The target is an RluA family pseudouridine synthase.

Target sequence: MKGSIILPEILYEDKHILVINKPPGLIIQGAKKDKESLLTILKNFIKKRDNKAGNVFLGIVHRLDKKVSGALVFAKRSKSAKRLFESFQKKEIIKLYLAVVEGVLKGEGIWEDYLLWDSKKRKTVVLKEASKNTKKAITFYFTLYNFKNRTFVLLFPITGRKHQLRAVLFKRGYPIIGDIKYGSKKRILNGKAILLHSLYLSFPHPINKEKLEFWAKVPDYFFFNVKHKEKILRLLKNVHKYLNRIKYEENKNFK

Starting nanobody binder, numbered sequentially along the chain: EVQLVESGGGLVQPGRSLTLSCAASGFTLGGYLMGWYRQAPGKQRELVAAIHGYQKNYADSVKGRFTISRDNAKNSIYLQMNSLRPEDTALYYCARMRQLLFGYEVEVWGQGTQVTVSS

Structure prediction before any mutation:
Amino acid sequence: MKGSIILPEILYEDKHILVINKPPGLIIQGAKKDKESLLTILKNFIKKRDNKAGNVFLGIVHRLDKKVSGALVFAKRSKSAKRLFESFQKKEIIKLYLAVVEGVLKGEGIWEDYLLWDSKKRKTVVLKEASKNTKKAITFYFTLYNFKNRTFVLLFPITGRKHQLRAVLFKRGYPIIGDIKYGSKKRILNGKAILLHSLYLSFPHPINKEKLEFWAKVPDYFFFNVKHKEKILRLLKNVHKYLNRIKYEENKNFK
Amino acid sequence: EVQLVESGGGLVQPGRSLTLSCAASGFTLGGYLMGWYRQAPGKQRELVAAIHGYQKNYADSVKGRFTISRDNAKNSIYLQMNSLRPEDTALYYCARMRQLLFGYEVEVWGQGTQVTVSS
Repeated sequence: MKGSIILPEILYEDKHILVINKPPGLIIQGAKKDKESLLTILKNFIKKRDNKAGNVFLGIVHRLDKKVSGALVFAKRSKSAKRLFESFQKKEIIKLYLAVVEGVLKGEGIWEDYLLWDSKKRKTVVLKEASKNTKKAITFYFTLYNFKNRTFVLLFPITGRKHQLRAVLFKRGYPIIGDIKYGSKKRILNGKAILLHSLYLSFPHPINKEKLEFWAKVPDYFFFNVKHKEKILRLLKNVHKYLNRIKYEENKNFK
Repeated sequence: EVQLVESGGGLVQPGRSLTLSCAASGFTLGGYLMGWYRQAPGKQRELVAAIHGYQKNYADSVKGRFTISRDNAKNSIYLQMNSLRPEDTALYYCARMRQLLFGYEVEVWGQGTQVTVSS
């Protein structure tokens, strides 16, 4: 094994895309510590494995925060990157997160918020009303179970705003465990992680358009109880129905 | 209609090699999650090997001896079985599968091909 760098679990790879289970504590791309970034690790792996003389292309089409774990897709070709990005814009992507939050959150529903990025504090502020420079955020949530004043919750962000899930949960008094910036009282893995995991990622393949689905194994430090897996499957079916309704209404408004 | 047709089974002596083939029809093999299962007499079916895009996984009992591969031009997957043992005797099935959070779901089974390893 080479040094202290461990290659992330690869969930799928072909000529056009690479899907991984991102570990916590890695930035995707960075100006100062780019040698330690996920992108650099993956590019070096592909270059060495494939014995490539030149630079390796990996396109970023969506991001996970440094301390967040789970499913993440990269494009291996520029055209695939464009097509995947278009799929994100057309809401053809399903991203389902598992979070463990402080407190007892109950029920299910849809949260609508207006988010403002504070670049000085590098933090997202949640506002109840639109104002200049805010961006609307829509989050579906579904409680799985409670345990010892903690809640396991599934989250489907319909929008993908910076720190969206972290900010909206904090605003409502349910900080994600480990997320000190957003109100948590506990550190996880010496500050490398928060209990937010990209659990499920589904998207059309950028070339052949077939629907792909990926489940990222929940890290052991979540202590997730697998008896609740059937609730996850029911929620996923409801999420599909909700997205189909949104697409139908958008098409009706333009036609 | 989606179909999987296995071939290449037979009777072989211990220590010999055998290659199983699985031809897919009704869909383009591409990056689908595909696998080989086997069922020995009196036992449950068990996953032997799986391939998903470039990723390959093997049961511990066959690691280093069996190799799964895919040929998209022939819309087929293969199982190269080396150093065969009597305990490899089983009915071998090709399968198209889905990954779940906690294991796999088989979407399509093949008919099966018998492999018998004996003196």

All structures and binding outcomes here are predicted rather than measured.

## Trial 1: F102E

Once F102E is in the sequence, predicted affinity is higher, and this variant becomes the reference. In the binder's CDR3, F102 lies against target F224, V226 and K229, whereas the glutamate touches only V226. Elsewhere, binder Q55 gains a hydrogen bond to the backbone of target I10. With less packing and no salt bridge to K229, the contacts do not clearly explain the gain.

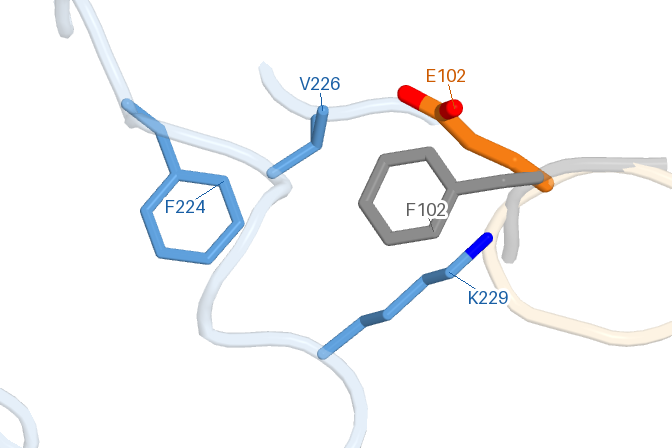
F102E, with the old side chain in gray, the new one in orange, and target F224, V226 and K229 in blue. Only one of the repeated predictions is pictured each time, with dashes for its possible hydrogen bonds; the description keeps to bonds found in a majority of the models.

## Trial 2: Y54D

Carrying Y54D, the binder forms a far weaker predicted interaction than the reference does. In CDR2, Y54 rests against target E13 and D14, makes a backbone-to-backbone hydrogen bond with E13, and hydrogen-bonds to the backbone of K15. The variant cannot be placed reliably on the target. Aspartate probably gives up the ring's packing while bringing negative charge to an acidic patch.

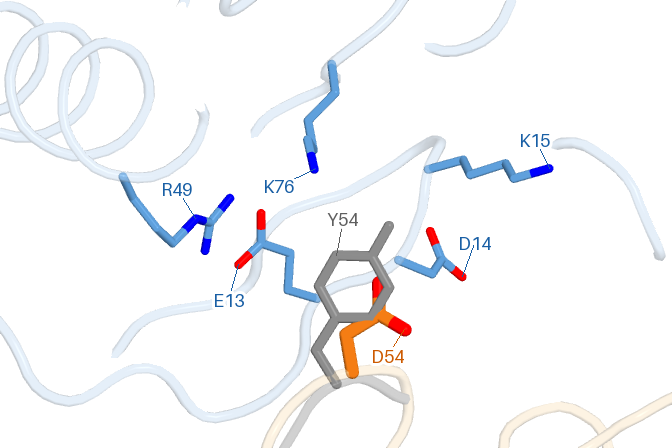
Y54D with target E13, D14, K15, R49 and K76.

## Trial 3: G53W

Once G53W is introduced, the modelled interaction weakens sharply. G53, in CDR2, only grazes target Y12 and E13, and the tryptophan variant has no dependable binding geometry. There may be too little room here for a bulky ring.

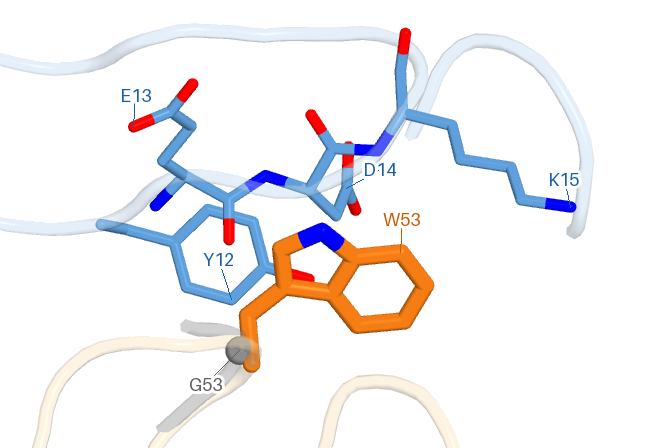
G53W laid onto the reference pose, with target Y12, E13, D14 and K15.

## Trial 4: Q55Y

With Q55Y in the sequence, affinity is expected to be much lower. In the reference, CDR2 residue Q55 sits against target I10 and Y12 and hydrogen-bonds to the I10 backbone. The variant's placement is uncertain, perhaps because a larger, rigid ring cannot reproduce the fit of a flexible amide side chain.

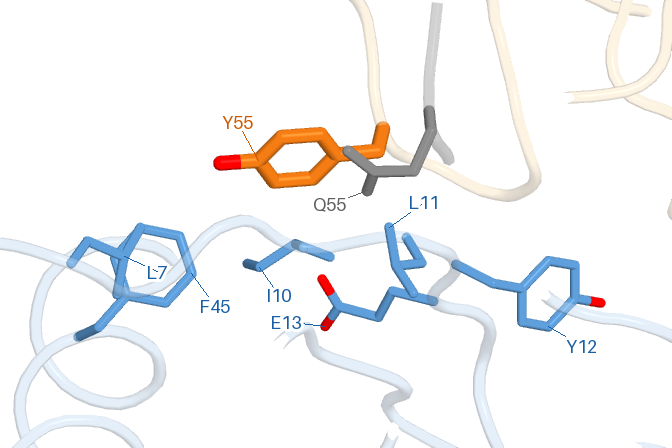
Q55Y with nearby target residues, including I10, L11, Y12 and E13.

## Trial 5: R98L

Carrying R98L, the binder is predicted to hold the target far more weakly than the reference does. R98, in CDR3, forms a salt bridge with target E213. Leucine is shorter and uncharged, and losing that pairing is a likely reason why no convincing complex emerges.

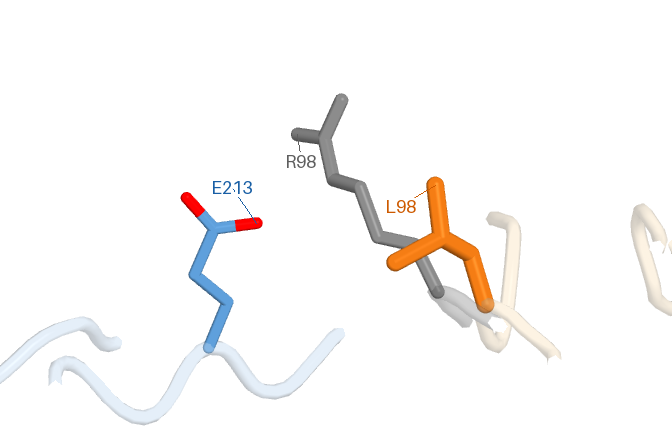
R98L with target E213.

## Trial 6: Y54T

Once Y54T is introduced, the computed interaction weakens greatly. The CDR2 tyrosine's contacts with target E13, D14 and K15 give way to an uncertain pose. Threonine is neutral, so charge repulsion cannot explain both this loss and that of Y54D. The missing aromatic side chain is a more plausible common cause.

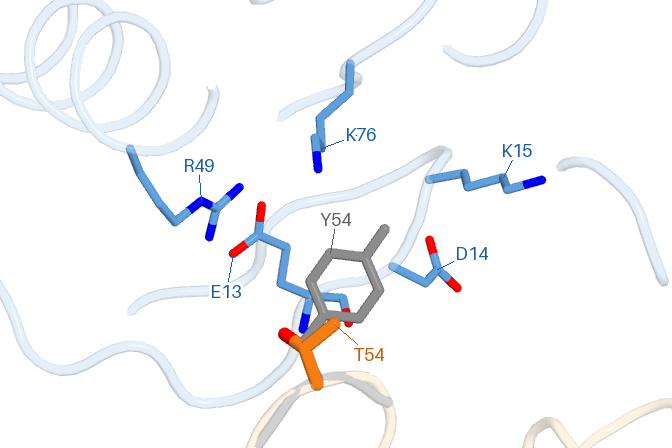
Y54T superimposed on the reference pose, with target E13, D14, K15, R49 and K76.

## Trial 7: G53V

With G53V in place, predicted affinity is far lower. The glycine's light contact with target Y12 and E13 is replaced by no well-defined arrangement. Valine is much smaller than tryptophan, which suggests that even modest bulk crowds this part of CDR2 or distorts its backbone.

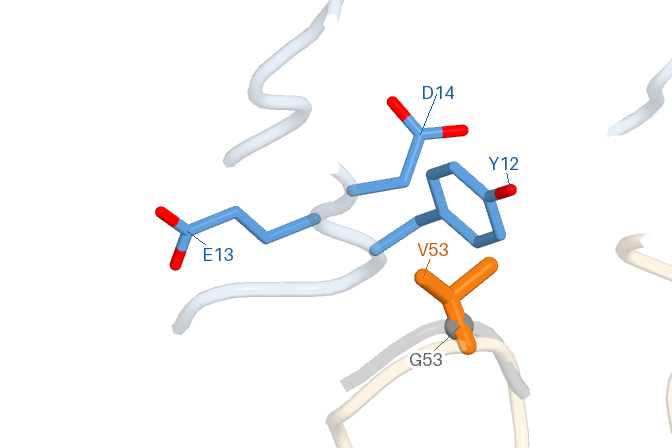
G53V overlaid on the reference pose, with target Y12, E13 and D14.

## Trial 8: G53I

Carrying G53I, the binder forms a much weaker modelled interaction than the reference does. Isoleucine offers more hydrophobic surface than glycine to target Y12 and E13, yet yields no reliable pose. Like valine, it branches next to the backbone and may restrict a loop shape that glycine allows.

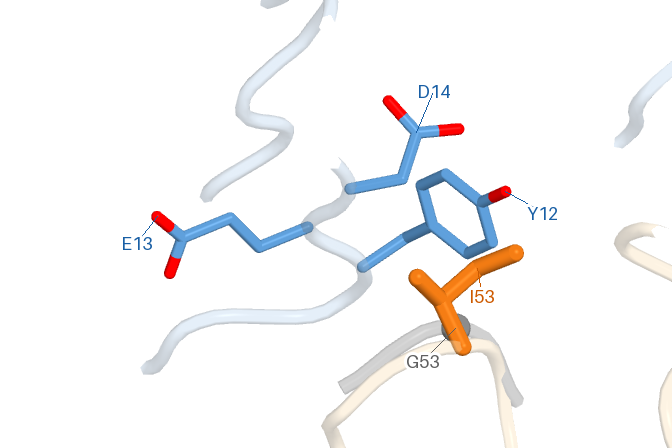
G53I laid onto the reference pose, with target Y12, E13 and D14.

## Trial 9: Y54K

Once Y54K is introduced, the predicted interaction weakens markedly. Lysine could in principle pair with target E13 or D14, the acidic residues that the CDR2 tyrosine lies against, but the variant finds no trustworthy placement. A flexible, positive chain appears to be a poor substitute for the ring.

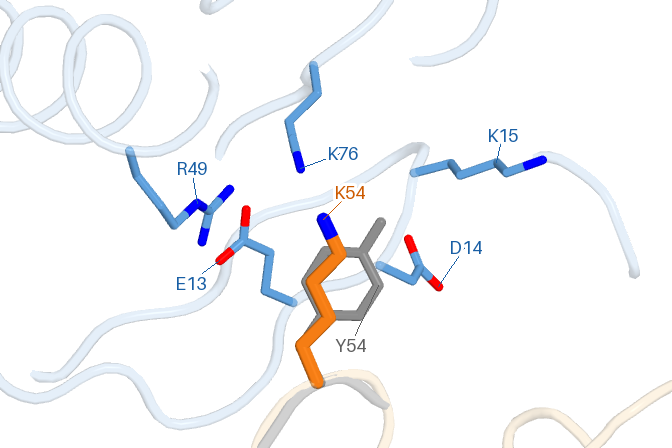
Y54K superimposed on the reference pose, with target E13, D14, K15, R49 and K76.

## Trial 10: L101F

With L101F in the sequence, computed affinity is much lower. In CDR3, L101 nestles against target L199 and W215. Phenylalanine keeps these contacts and also reaches target V218, F224, K229 and I232, while binder Q55 loses its hydrogen bond to the target I10 backbone. The wider contact does not explain the loss, although the larger ring may strain the fit of the surrounding interface.

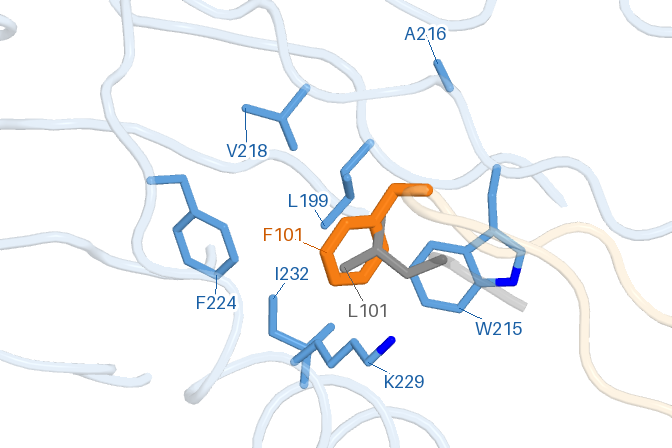
L101F among target L199, W215, A216, V218, F224, K229 and I232.

## Trial 11: Y54R

Carrying Y54R, the binder is expected to engage the target far more weakly than the reference does. Arginine has a flat end group that donates hydrogen bonds, but no credible pose recovers the tyrosine's contacts with target E13, D14 and K15. Acidic, neutral and basic replacements all fare poorly, pointing to the tyrosine's shape and packing more than to charge.

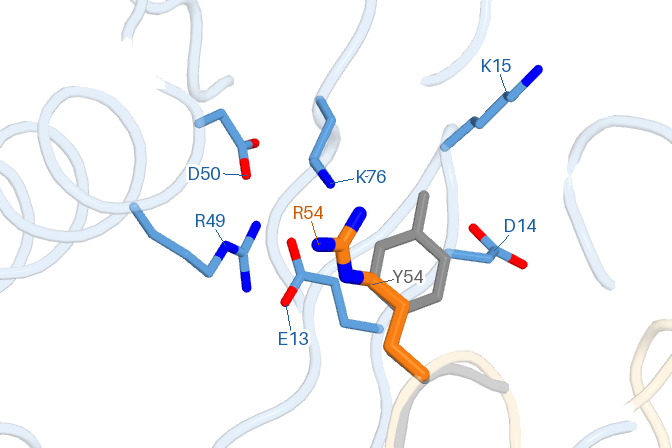
Y54R with target E13, D14, K15, R49, D50 and K76.

## Trial 12: Q99L

Once Q99L is introduced, the modelled interaction weakens severely. In the reference, CDR3 residue Q99 hydrogen-bonds through its backbone to target W215, whereas the variant's position on the target is unresolved. Leucine has the same backbone groups, so this contact alone does not explain the result. The polar side chain may help hold the loop in place.

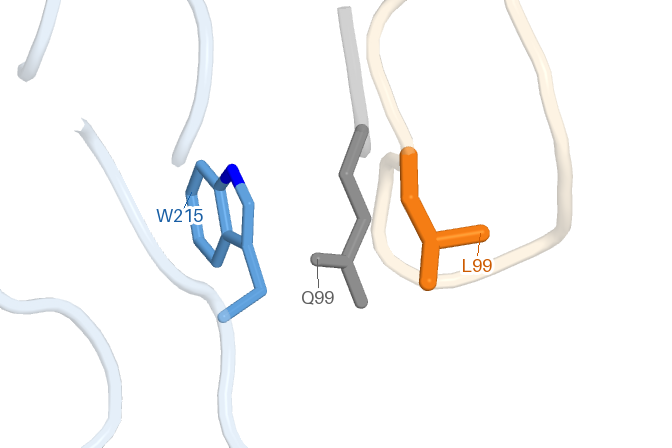
Q99L with target W215.

## Trial 13: L101D

With L101D in place, affinity is predicted to be far lower. The CDR3 leucine's hydrophobic contact with target L199 and W215 gives way to a complex that cannot be modelled with confidence. Burying a carboxylate against these nonpolar side chains would probably cost it its surrounding water with little compensation.

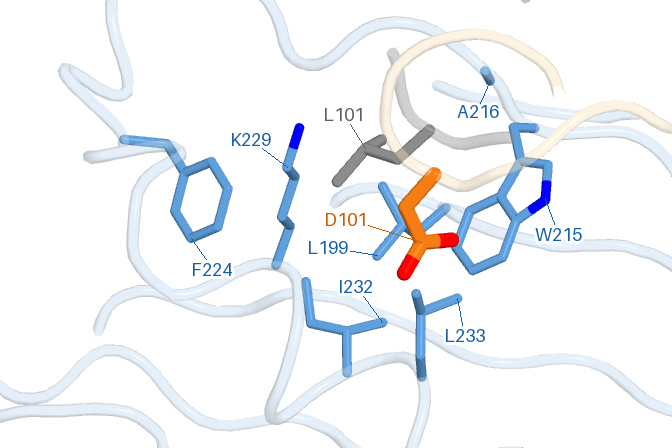
L101D overlaid on the reference pose, with target residues including L199, W215, F224 and K229.

## Trial 14: L101V

Carrying L101V, the binder forms a far weaker computed interaction than the reference does. Valine retains the leucine's contact with target W215, loses L199 and touches K229. The binder also shifts, and its Q55 no longer hydrogen-bonds to the target I10 backbone. Together with L101F, this suggests that size and shape matter here as well as hydrophobicity.

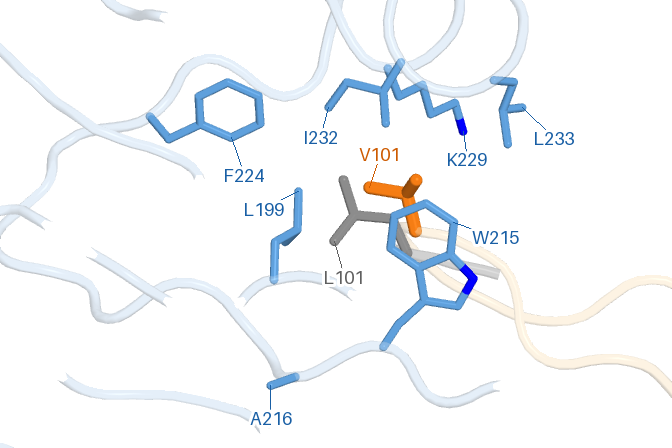
L101V with target residues including L199, W215, K229 and I232.

## Trial 15: Y32R

Once Y32R is introduced, the predicted interaction strengthens greatly, and this variant becomes the reference. In CDR1, Y32 merely rests against target E210, whereas arginine forms a salt bridge with it, the likely source of the gain. The hydrogen bond between binder Q55 and the target I10 backbone disappears here too, so it seems dispensable, and its loss alone is unlikely to explain L101F or L101V.

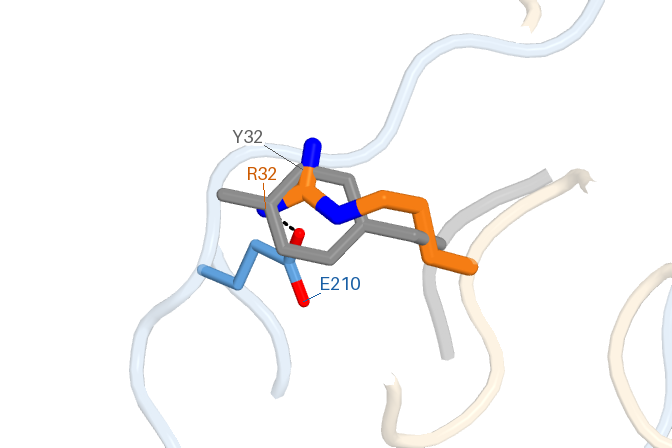
Y32R with target E210.

## Best design and target preferences

The best design carries Y32R/F102E. It is predicted to bind far better than the starting nanobody, and its interface is modelled with confidence.

Final sequence: EVQLVESGGGLVQPGRSLTLSCAASGFTLGGRLMGWYRQAPGKQRELVAAIHGYQKNYADSVKGRFTISRDNAKNSIYLQMNSLRPEDTALYYCARMRQLLEGYEVEVWGQGTQVTVSS

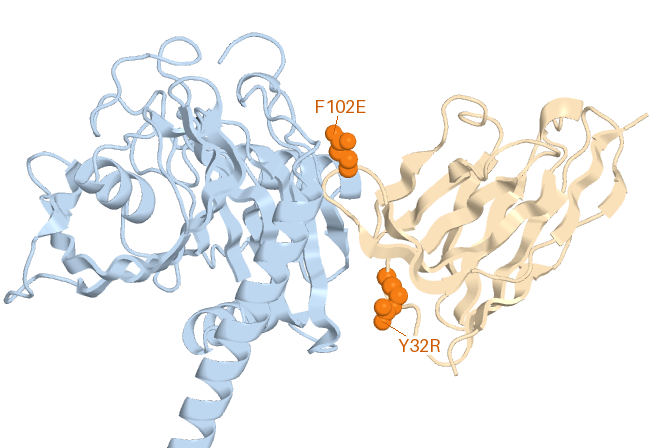
The whole final complex, with the target in pale blue, the binder in pale orange and the Y32R/F102E side chains as orange spheres.

The predictions favor positive side chains opposite the target's strand glutamates, with binder R32 pairing with E210 and binder R98 with E213. That preference does not extend to target E13 and D14, where binder Y54 is favored over lysine, arginine, aspartate and threonine. Beside it in CDR2, the models prefer glycine at 53 to any bulkier residue tried, and glutamine at 55 to tyrosine. Binder H52 lies against target Y12 and F214, although no mutation tests its importance.

In CDR3, the predictions favor glutamine at 99, which in the final design both touches and hydrogen-bonds to target W215, and leucine at 101 against the same tryptophan. At binder position 102, beside target V226, glutamate is preferred to phenylalanine despite making less contact. The mutations to avoid, on these predictions, are those that add bulk at 53 or 55, remove the ring at 54, put leucine at 98 or 99, or make residue 101 larger, smaller or acidic.